User: Which surface does this nanobody cover on UPF0102 protein DDW65_07900, from a Bacillota bacterium?

Target: MNLSKNIKMNSLSNKKDLGDWGENIAAEFLKKQGYLVIDRKFSCPYGEIDLIAREGPIWCFVEVKTRNSSSFGYGYQGVTRLKQKHIIKVAQYYLNQAALYDAPARFDIVSIDLVSTADYKISLIRNAFYMS

Starting nanobody: QVQLQESGGGLVQAGGSLRLSCAASGTTDSILAMGWYRQAPGKEREFVAAIYAGGITTYADSVKGRFTISRDNAKNTVYLQMNSLKPEDTAVYYCAVLLYNDRTLRLRTYWGQGTQVTVSS

Co-folded model of the target and the binder:
Amino acid sequence: MNLSKNIKMNSLSNKKDLGDWGENIAAEFLKKQGYLVIDRKFSCPYGEIDLIAREGPIWCFVEVKTRNSSSFGYGYQGVTRLKQKHIIKVAQYYLNQAALYDAPARFDIVSIDLVSTADYKISLIRNAFYMS
Amino acid sequence: QVQLQESGGGLVQAGGSLRLSCAASGTTDSILAMGWYRQAPGKEREFVAAIYAGGITTYADSVKGRFTISRDNAKNTVYLQMNSLKPEDTAVYYCAVLLYNDRTLRLRTYWGQGTQVTVSS
């Protein structure tokens, strides 16, 4: 069975469904890496964050990138500086709303990249960018 | 190689119920998700339902409220309870299992051979 046909089934291949699939997979992957997944799809006026988790005492704000093609380059380069600034504002909003004023925080990326038919590579990039 | 053993298909009248089962064996890789897809004659295979290792479930809009997916983690078995069946549910139903290999960091989907569900009007 061709994975691209199955992943491109319209329930999984449109942008919303592919993103939802990626976020669910990333959440399970993070749990296996020792994270505690706290929240999903948190939204506020500044934007949204895909996953919020803890690794020990650290609050991790996680962006999930799912790519069906390797033609766009390598690594986590798909998170623009503008997107990074929005994610930082959302994280600050979340921490303030939860009264976590001094909590250590970090920004992570989970990347899910199509390698070949039915085969993906999943990567965790800790500390992908910083508050500034 | 992982082996998927599907059962529970058959012929049923509209309004009736069926329960599909799929047992996964022959792997030490982590099962991150299990689910069901279906394919009617002349149509593309479409998503039906999935259950993730942590218990989160997802459903296609066409089956919400009628189908329930569940999993027995000890047996690596996924179930699809199909209630209020309609003629448009007639299809071959395929079990799908998403495996994660922590040595290679690879995710791969494996498919069952399919089981026929026929809903007569």

Reply: It covers a helix face and a neighbouring strand. CDR1 and CDR2 sit on the helix, while CDR3 touches it and pairs with the strand through backbone hydrogen bonds. All structures and outcomes here are computed predictions, unverified by measurement. Numbering is sequential along each chain, not an antibody scheme, and each design is compared with the template, the best so far.

User: What does T109Y do?

Reply: The modelled interface improves greatly, and this design becomes the template. Thr109 in CDR3 offers only a backbone hydrogen bond to target Ala118. Tyrosine keeps it, rests against the target's Met9 and Tyr120, and hydrogen-bonds to its Trp21. The larger side chain probably covers a hydrophobic patch that threonine cannot reach.

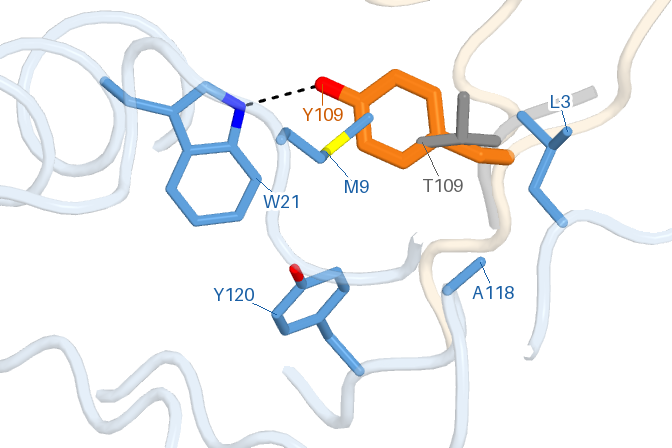
T109Y, with the old side chain gray, the new one orange, and target Met9, Trp21, Ala118 and Tyr120 blue. These views use one predicted model apiece and draw its polar contacts as dashes; the text follows the consensus of the predictions, so the two can differ.

User: And S30W+Y52D?

Reply: The modelled interface deteriorates sharply, leaving no reliable pose. In the template, Ser30 in CDR1 hydrogen-bonds to target Lys32, and Tyr52 in CDR2 lies on target Asn24, Ile25 and Glu28. Aspartate would trade that ring for a negative charge near the glutamate, while tryptophan may crowd the lysine. Either could be responsible.

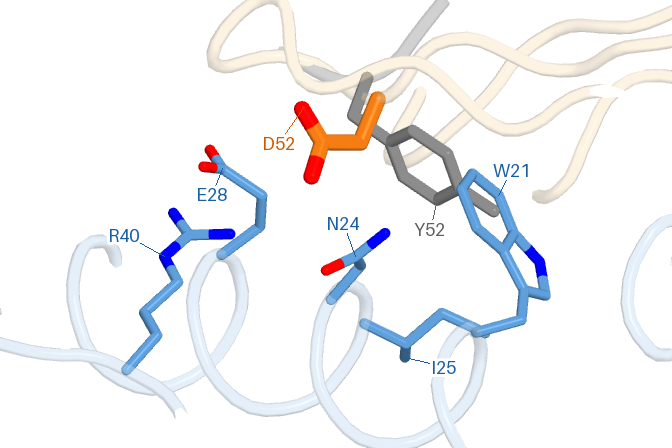
Y52D beside target Asn24, Ile25 and Glu28.

User: What about T58N?

Reply: It makes the modelled interface deteriorate severely. Thr58 in CDR2 only grazes target Asn24, yet with asparagine the nanobody cannot be placed with confidence. The contacts do not explain this.

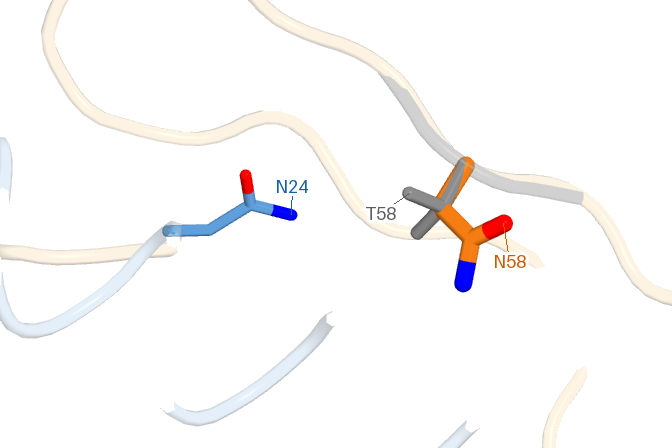
T58N near target Asn24.

User: How does S30T+G54H fare?

Reply: The modelled interface deteriorates. His54 in CDR2 keeps glycine's backbone hydrogen bond to target Glu28, adds another, and touches target Lys31. However, Thr30 lacks serine's hydrogen bond to target Lys32, and framework contacts with target Met1 and Leu3 disappear. Added contacts need not make a better design.

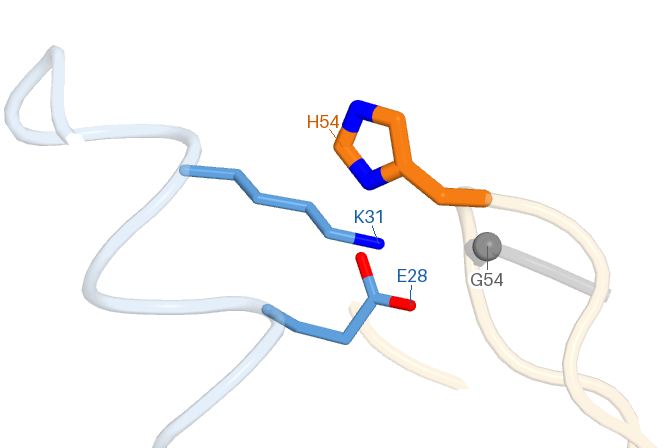
G54H with target Glu28 and Lys31.

User: What happens with L105N?

Reply: The modelled interface improves, and Asn105 joins the template. This CDR3 residue retains leucine's backbone hydrogen bond with target Ile122 and now also nestles against it, although framework contacts with target Met1 and Leu3 are lost. Leucine shows no steady packing here, so a polar side chain may suit the site better.

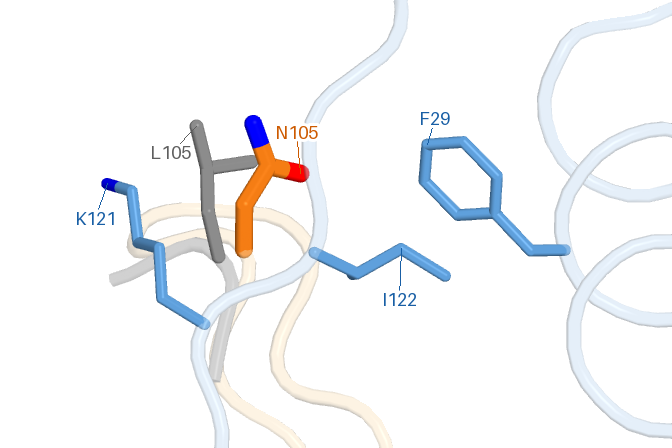
L105N with target Phe29, Lys121 and Ile122.

User: And A33Y+R108H?

Reply: The modelled interface improves, so both replacements carry forward. Ala33 in CDR1 has no consistent partner, whereas tyrosine reaches target Trp21. Arg108 in CDR3 merely brushes target Ala118 and Asp119, whereas histidine sits against Ala118 and hydrogen-bonds to its backbone. Binder Tyr109 also gains packing against target Trp21. Fuller coverage of that ring may help, but neither replacement can be credited alone.

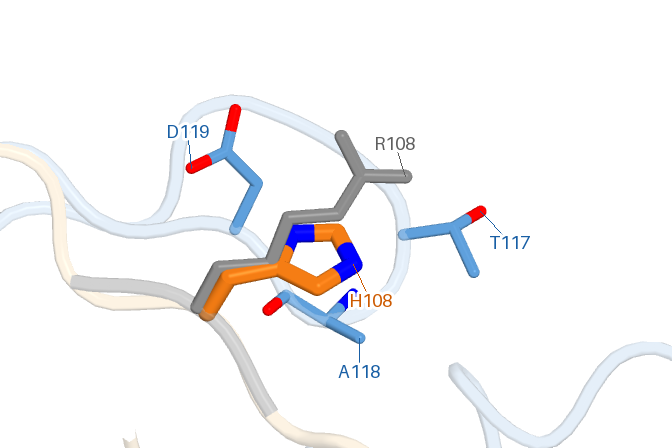
R108H with target Thr117, Ala118 and Asp119.

User: What does Y33L+N105D give?

Reply: The modelled interface is essentially unchanged, and the template stays. Binder position 33 exchanges contact with target Trp21 for Ile25, while Asp105 holds target Ile122 as asparagine does. One hydrophobic contact may substitute for another, though opposing effects of the two replacements could also cancel.

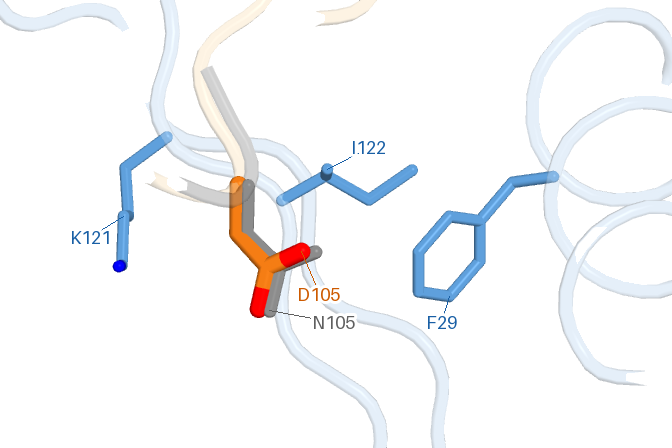
N105D with target Phe29, Lys121 and Ile122.

User: How about S30D+L107F?

Reply: There is a large deterioration in the modelled interface, and no dependable pose emerges. The template's Ser30 bonds to target Lys32. Its Leu107, in CDR3, pairs with the backbone of target Tyr120 and tucks against that residue and Ile122. Phenylalanine may be too bulky there, but aspartate's share is unknown.

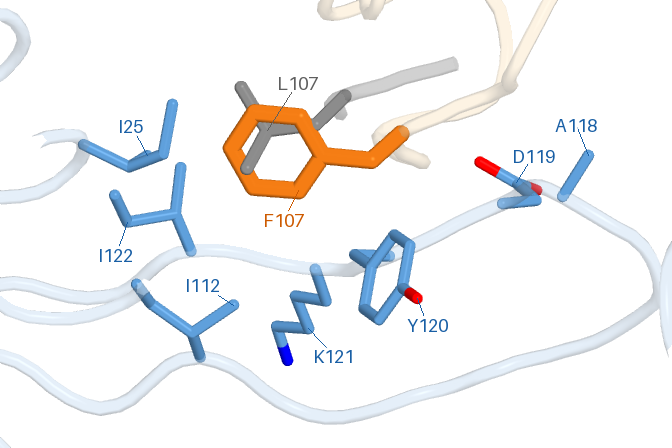
L107F among target Ile25, Ile112, Tyr120 and Ile122.

User: And G54P+L98K?

Reply: The modelled interface deteriorates badly, with the nanobody's placement uncertain. Binder Gly54 normally bonds through its backbone to target Glu28, and Leu98 in CDR3 touches target Ile25. Proline restricts the backbone and removes its amide hydrogen, while lysine brings charge to a hydrophobic contact. Both are plausible causes.

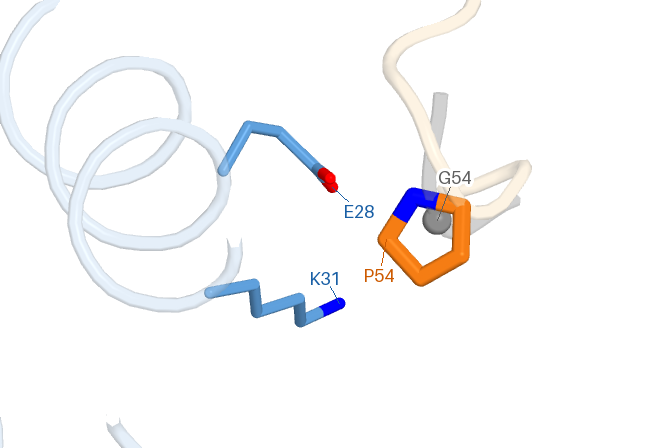
G54P with target Glu28 and Lys31.

User: What does L107K do?

Reply: The modelled interface deteriorates steeply, and no trustworthy pose remains. This design isolates binder position 107, where leucine lies against target Tyr120 and Ile122. Burying lysine's charge among those side chains is probably costly and may disturb the strand pairing.

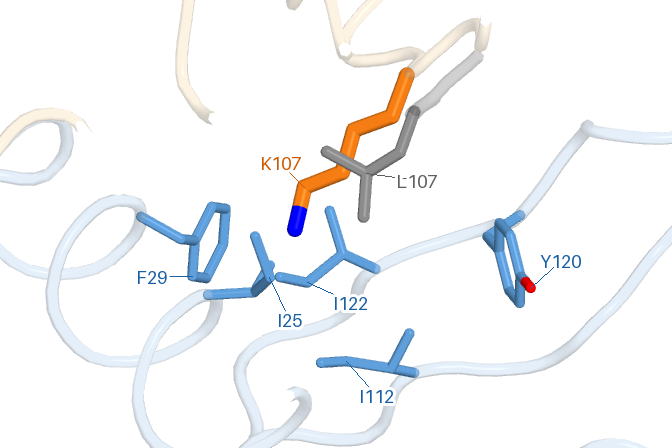
L107K among target Ile25, Ile112, Tyr120 and Ile122.

User: And Y109L?

Reply: The modelled interface holds about level, so the template keeps tyrosine. Leucine loses the contacts with target Trp21 and Tyr120, but preserves the backbone bond to target Ala118 and touches target Met9. Binder Leu98 now meets the tryptophan. This suggests that tyrosine's advantage over threonine owes more to hydrophobic bulk than to its hydroxyl.

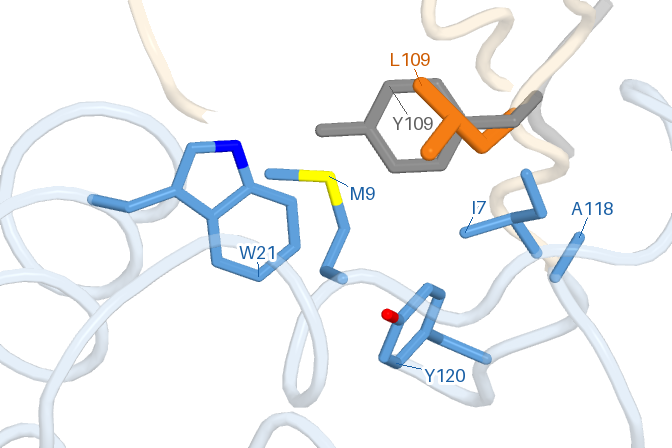
Y109L with target Met9, Trp21, Ala118 and Tyr120.

User: What comes of R106L+L107I?

Reply: This pair makes the modelled interface deteriorate. Replacing Arg106 in CDR3 removes a salt bridge to target Asp119 and contact with target Val115, leaving only Lys121 as a partner. Ile107 still bonds to the backbone of target Tyr120 but no longer packs against that residue. Lost charge pairing, altered branching or both may loosen the fit along the strand.

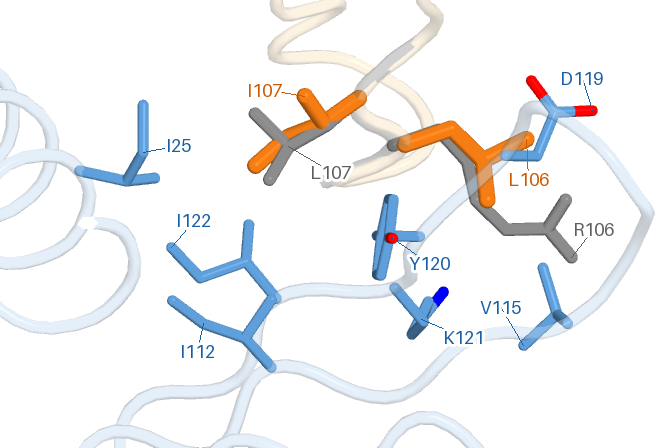
R106L+L107I with target Val115, Asp119, Tyr120, Lys121 and Ile122.

User: How does Y52F+G54R turn out?

Reply: The modelled interface deteriorates greatly, with no clear binding position. The template's Tyr52 spans target Trp21, Asn24 and Ile25, and its Gly54 bonds to target Glu28. Phenylalanine removes only a hydroxyl, while arginine adds a long side chain where the loop may favor glycine. Their effects cannot be separated.

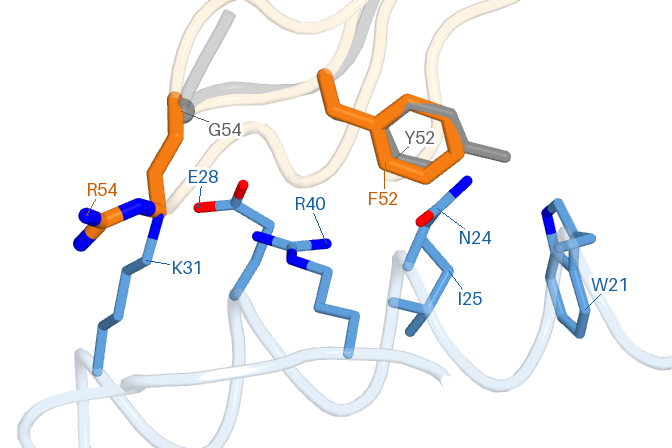
Y52F+G54R with target Trp21, Asn24, Ile25 and Glu28.

User: What about L32Y?

Reply: The modelled interface deteriorates. Leu32 in CDR1 rests on target Ile25 and Glu28, and tyrosine extends this to target Phe29 and Lys32. Binder Tyr100 already uses those last two residues, and it loses its hydrogen bond to target Gln33. The two rings may compete for the same stretch of helix.

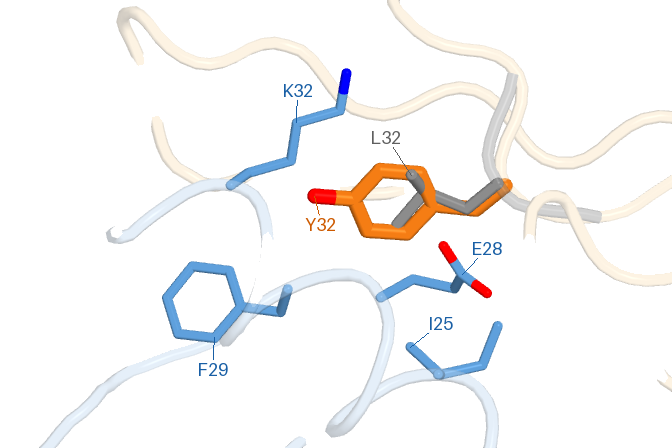
L32Y with target Ile25, Glu28, Phe29 and Lys32.

User: And Y100I+N105G?

Reply: The modelled interface deteriorates heavily, and the pose becomes unreliable. Tyr100 in CDR3 ordinarily bridges helix and strand, touching the target's Phe29, Lys32 and Ile122 and bonding to its Gln33. Binder Asn105 also holds Ile122. Isoleucine lacks tyrosine's reach and hydroxyl, and glycine may make the loop too flexible, so both could contribute.

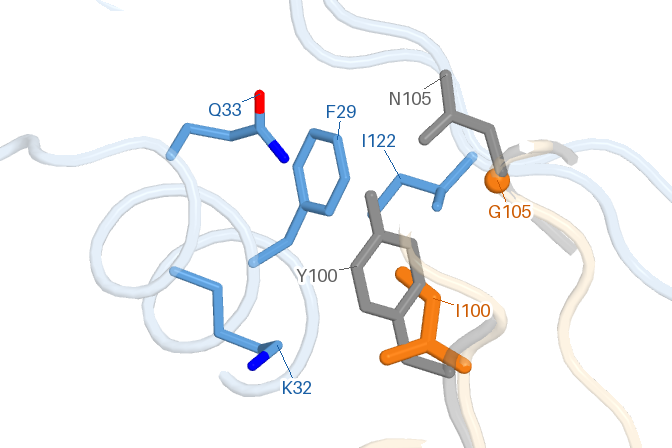
Y100I+N105G with target Phe29, Lys32, Gln33 and Ile122.

User: What does L32P+L107S do?

Reply: A large deterioration of the modelled interface follows, without a credible pose. Binder Leu32 normally covers target Ile25 and Glu28, and binder Leu107 covers target Tyr120 and Ile122. Proline may distort CDR1, while small, polar serine would probably leave hydrophobic surface unfilled.

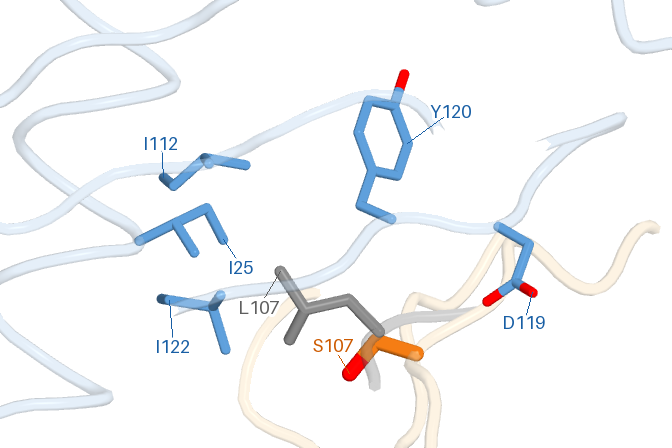
L107S among target Ile25, Ile112, Tyr120 and Ile122.

User: And Y52L+L107F?

Reply: The modelled interface deteriorates drastically, and the new contacts cannot be trusted. The binder loses its aromatic ring over target Trp21, Asn24 and Ile25, and gains one where leucine fits against target Tyr120 and Ile122. Both designs containing Phe107 fare poorly, consistent with crowding, but neither isolates it.

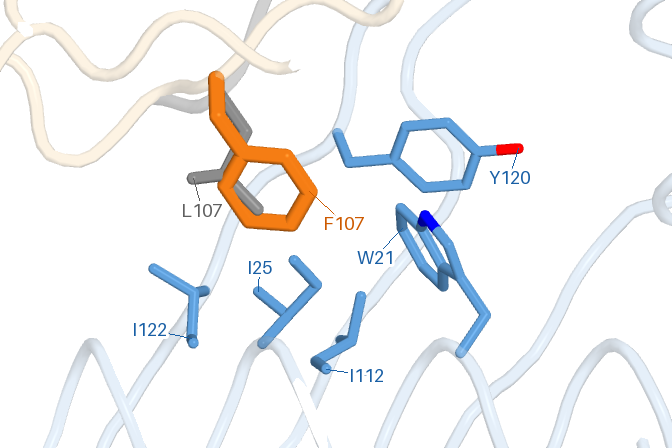
L107F with target Trp21, Ile25, Tyr120 and Ile122.

User: How does Y33F fare?

Reply: The modelled interface deteriorates. Phenylalanine still meets target Trp21, but binder Leu32 loses target Glu28, and binder Tyr100 loses target Lys32. The hydroxyl may help position the loops, although it shows no hydrogen bond to the target. Leucine, tolerated here alongside N105D, also lacks it, so the cause remains unclear.

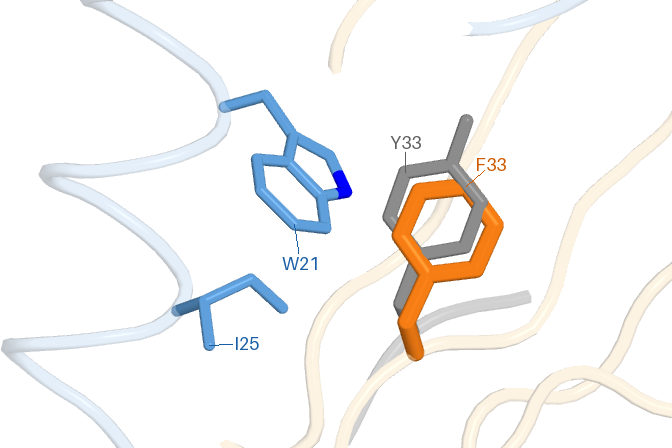
Y33F with target Trp21 and Ile25.

User: Which design is best overall?

Reply: The one carrying A33Y+L105N+R108H+T109Y. Its modelled interface improves greatly over the start and is predicted with confidence.

Its sequence: QVQLQESGGGLVQAGGSLRLSCAASGTTDSILYMGWYRQAPGKEREFVAAIYAGGITTYADSVKGRFTISRDNAKNTVYLQMNSLKPEDTAVYYCAVLLYNDRTNRLHYYWGQGTQVTVSS

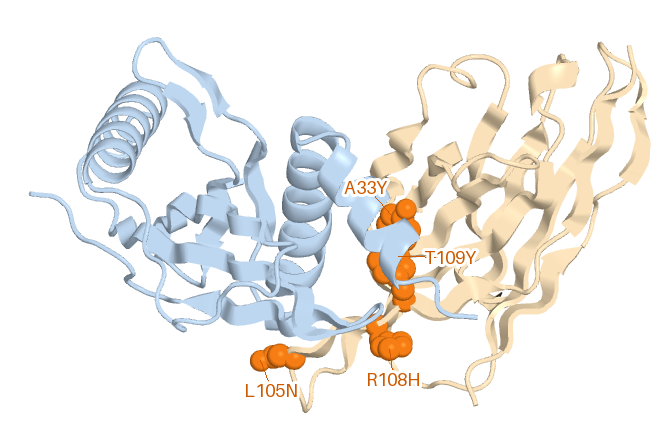
The final complex, with the target pale blue, the binder pale orange, and side chains that differ from the start as orange spheres.

User: What does this target want from a binder?

Reply: The predictions favor a CDR3 whose backbone pairs with target Ala118, Tyr120 and Ile122. Along it, they favor asparagine or possibly aspartate at 105, arginine at 106 facing target Asp119, leucine at 107, and tyrosine or leucine at 109 for hydrophobic coverage. Binder His108 and Tyr33 are favored as a pair.

On the helix, they favor covering target Trp21, Ile25 and Phe29 with the binder's tyrosines at 33, 52 and 100 and leucines at 32 and 98. Binder Ser30 and Gly54 supply hydrogen bonds to target Lys32 and Glu28. Several of these preferences rest only on paired replacements.

The predictions argue directly against lysine at binder position 107, tyrosine at 32, phenylalanine at 33 and asparagine at 58. More tentatively, they discourage other departures from Leu107, charge at 52 or 98, and proline at 32 or 54.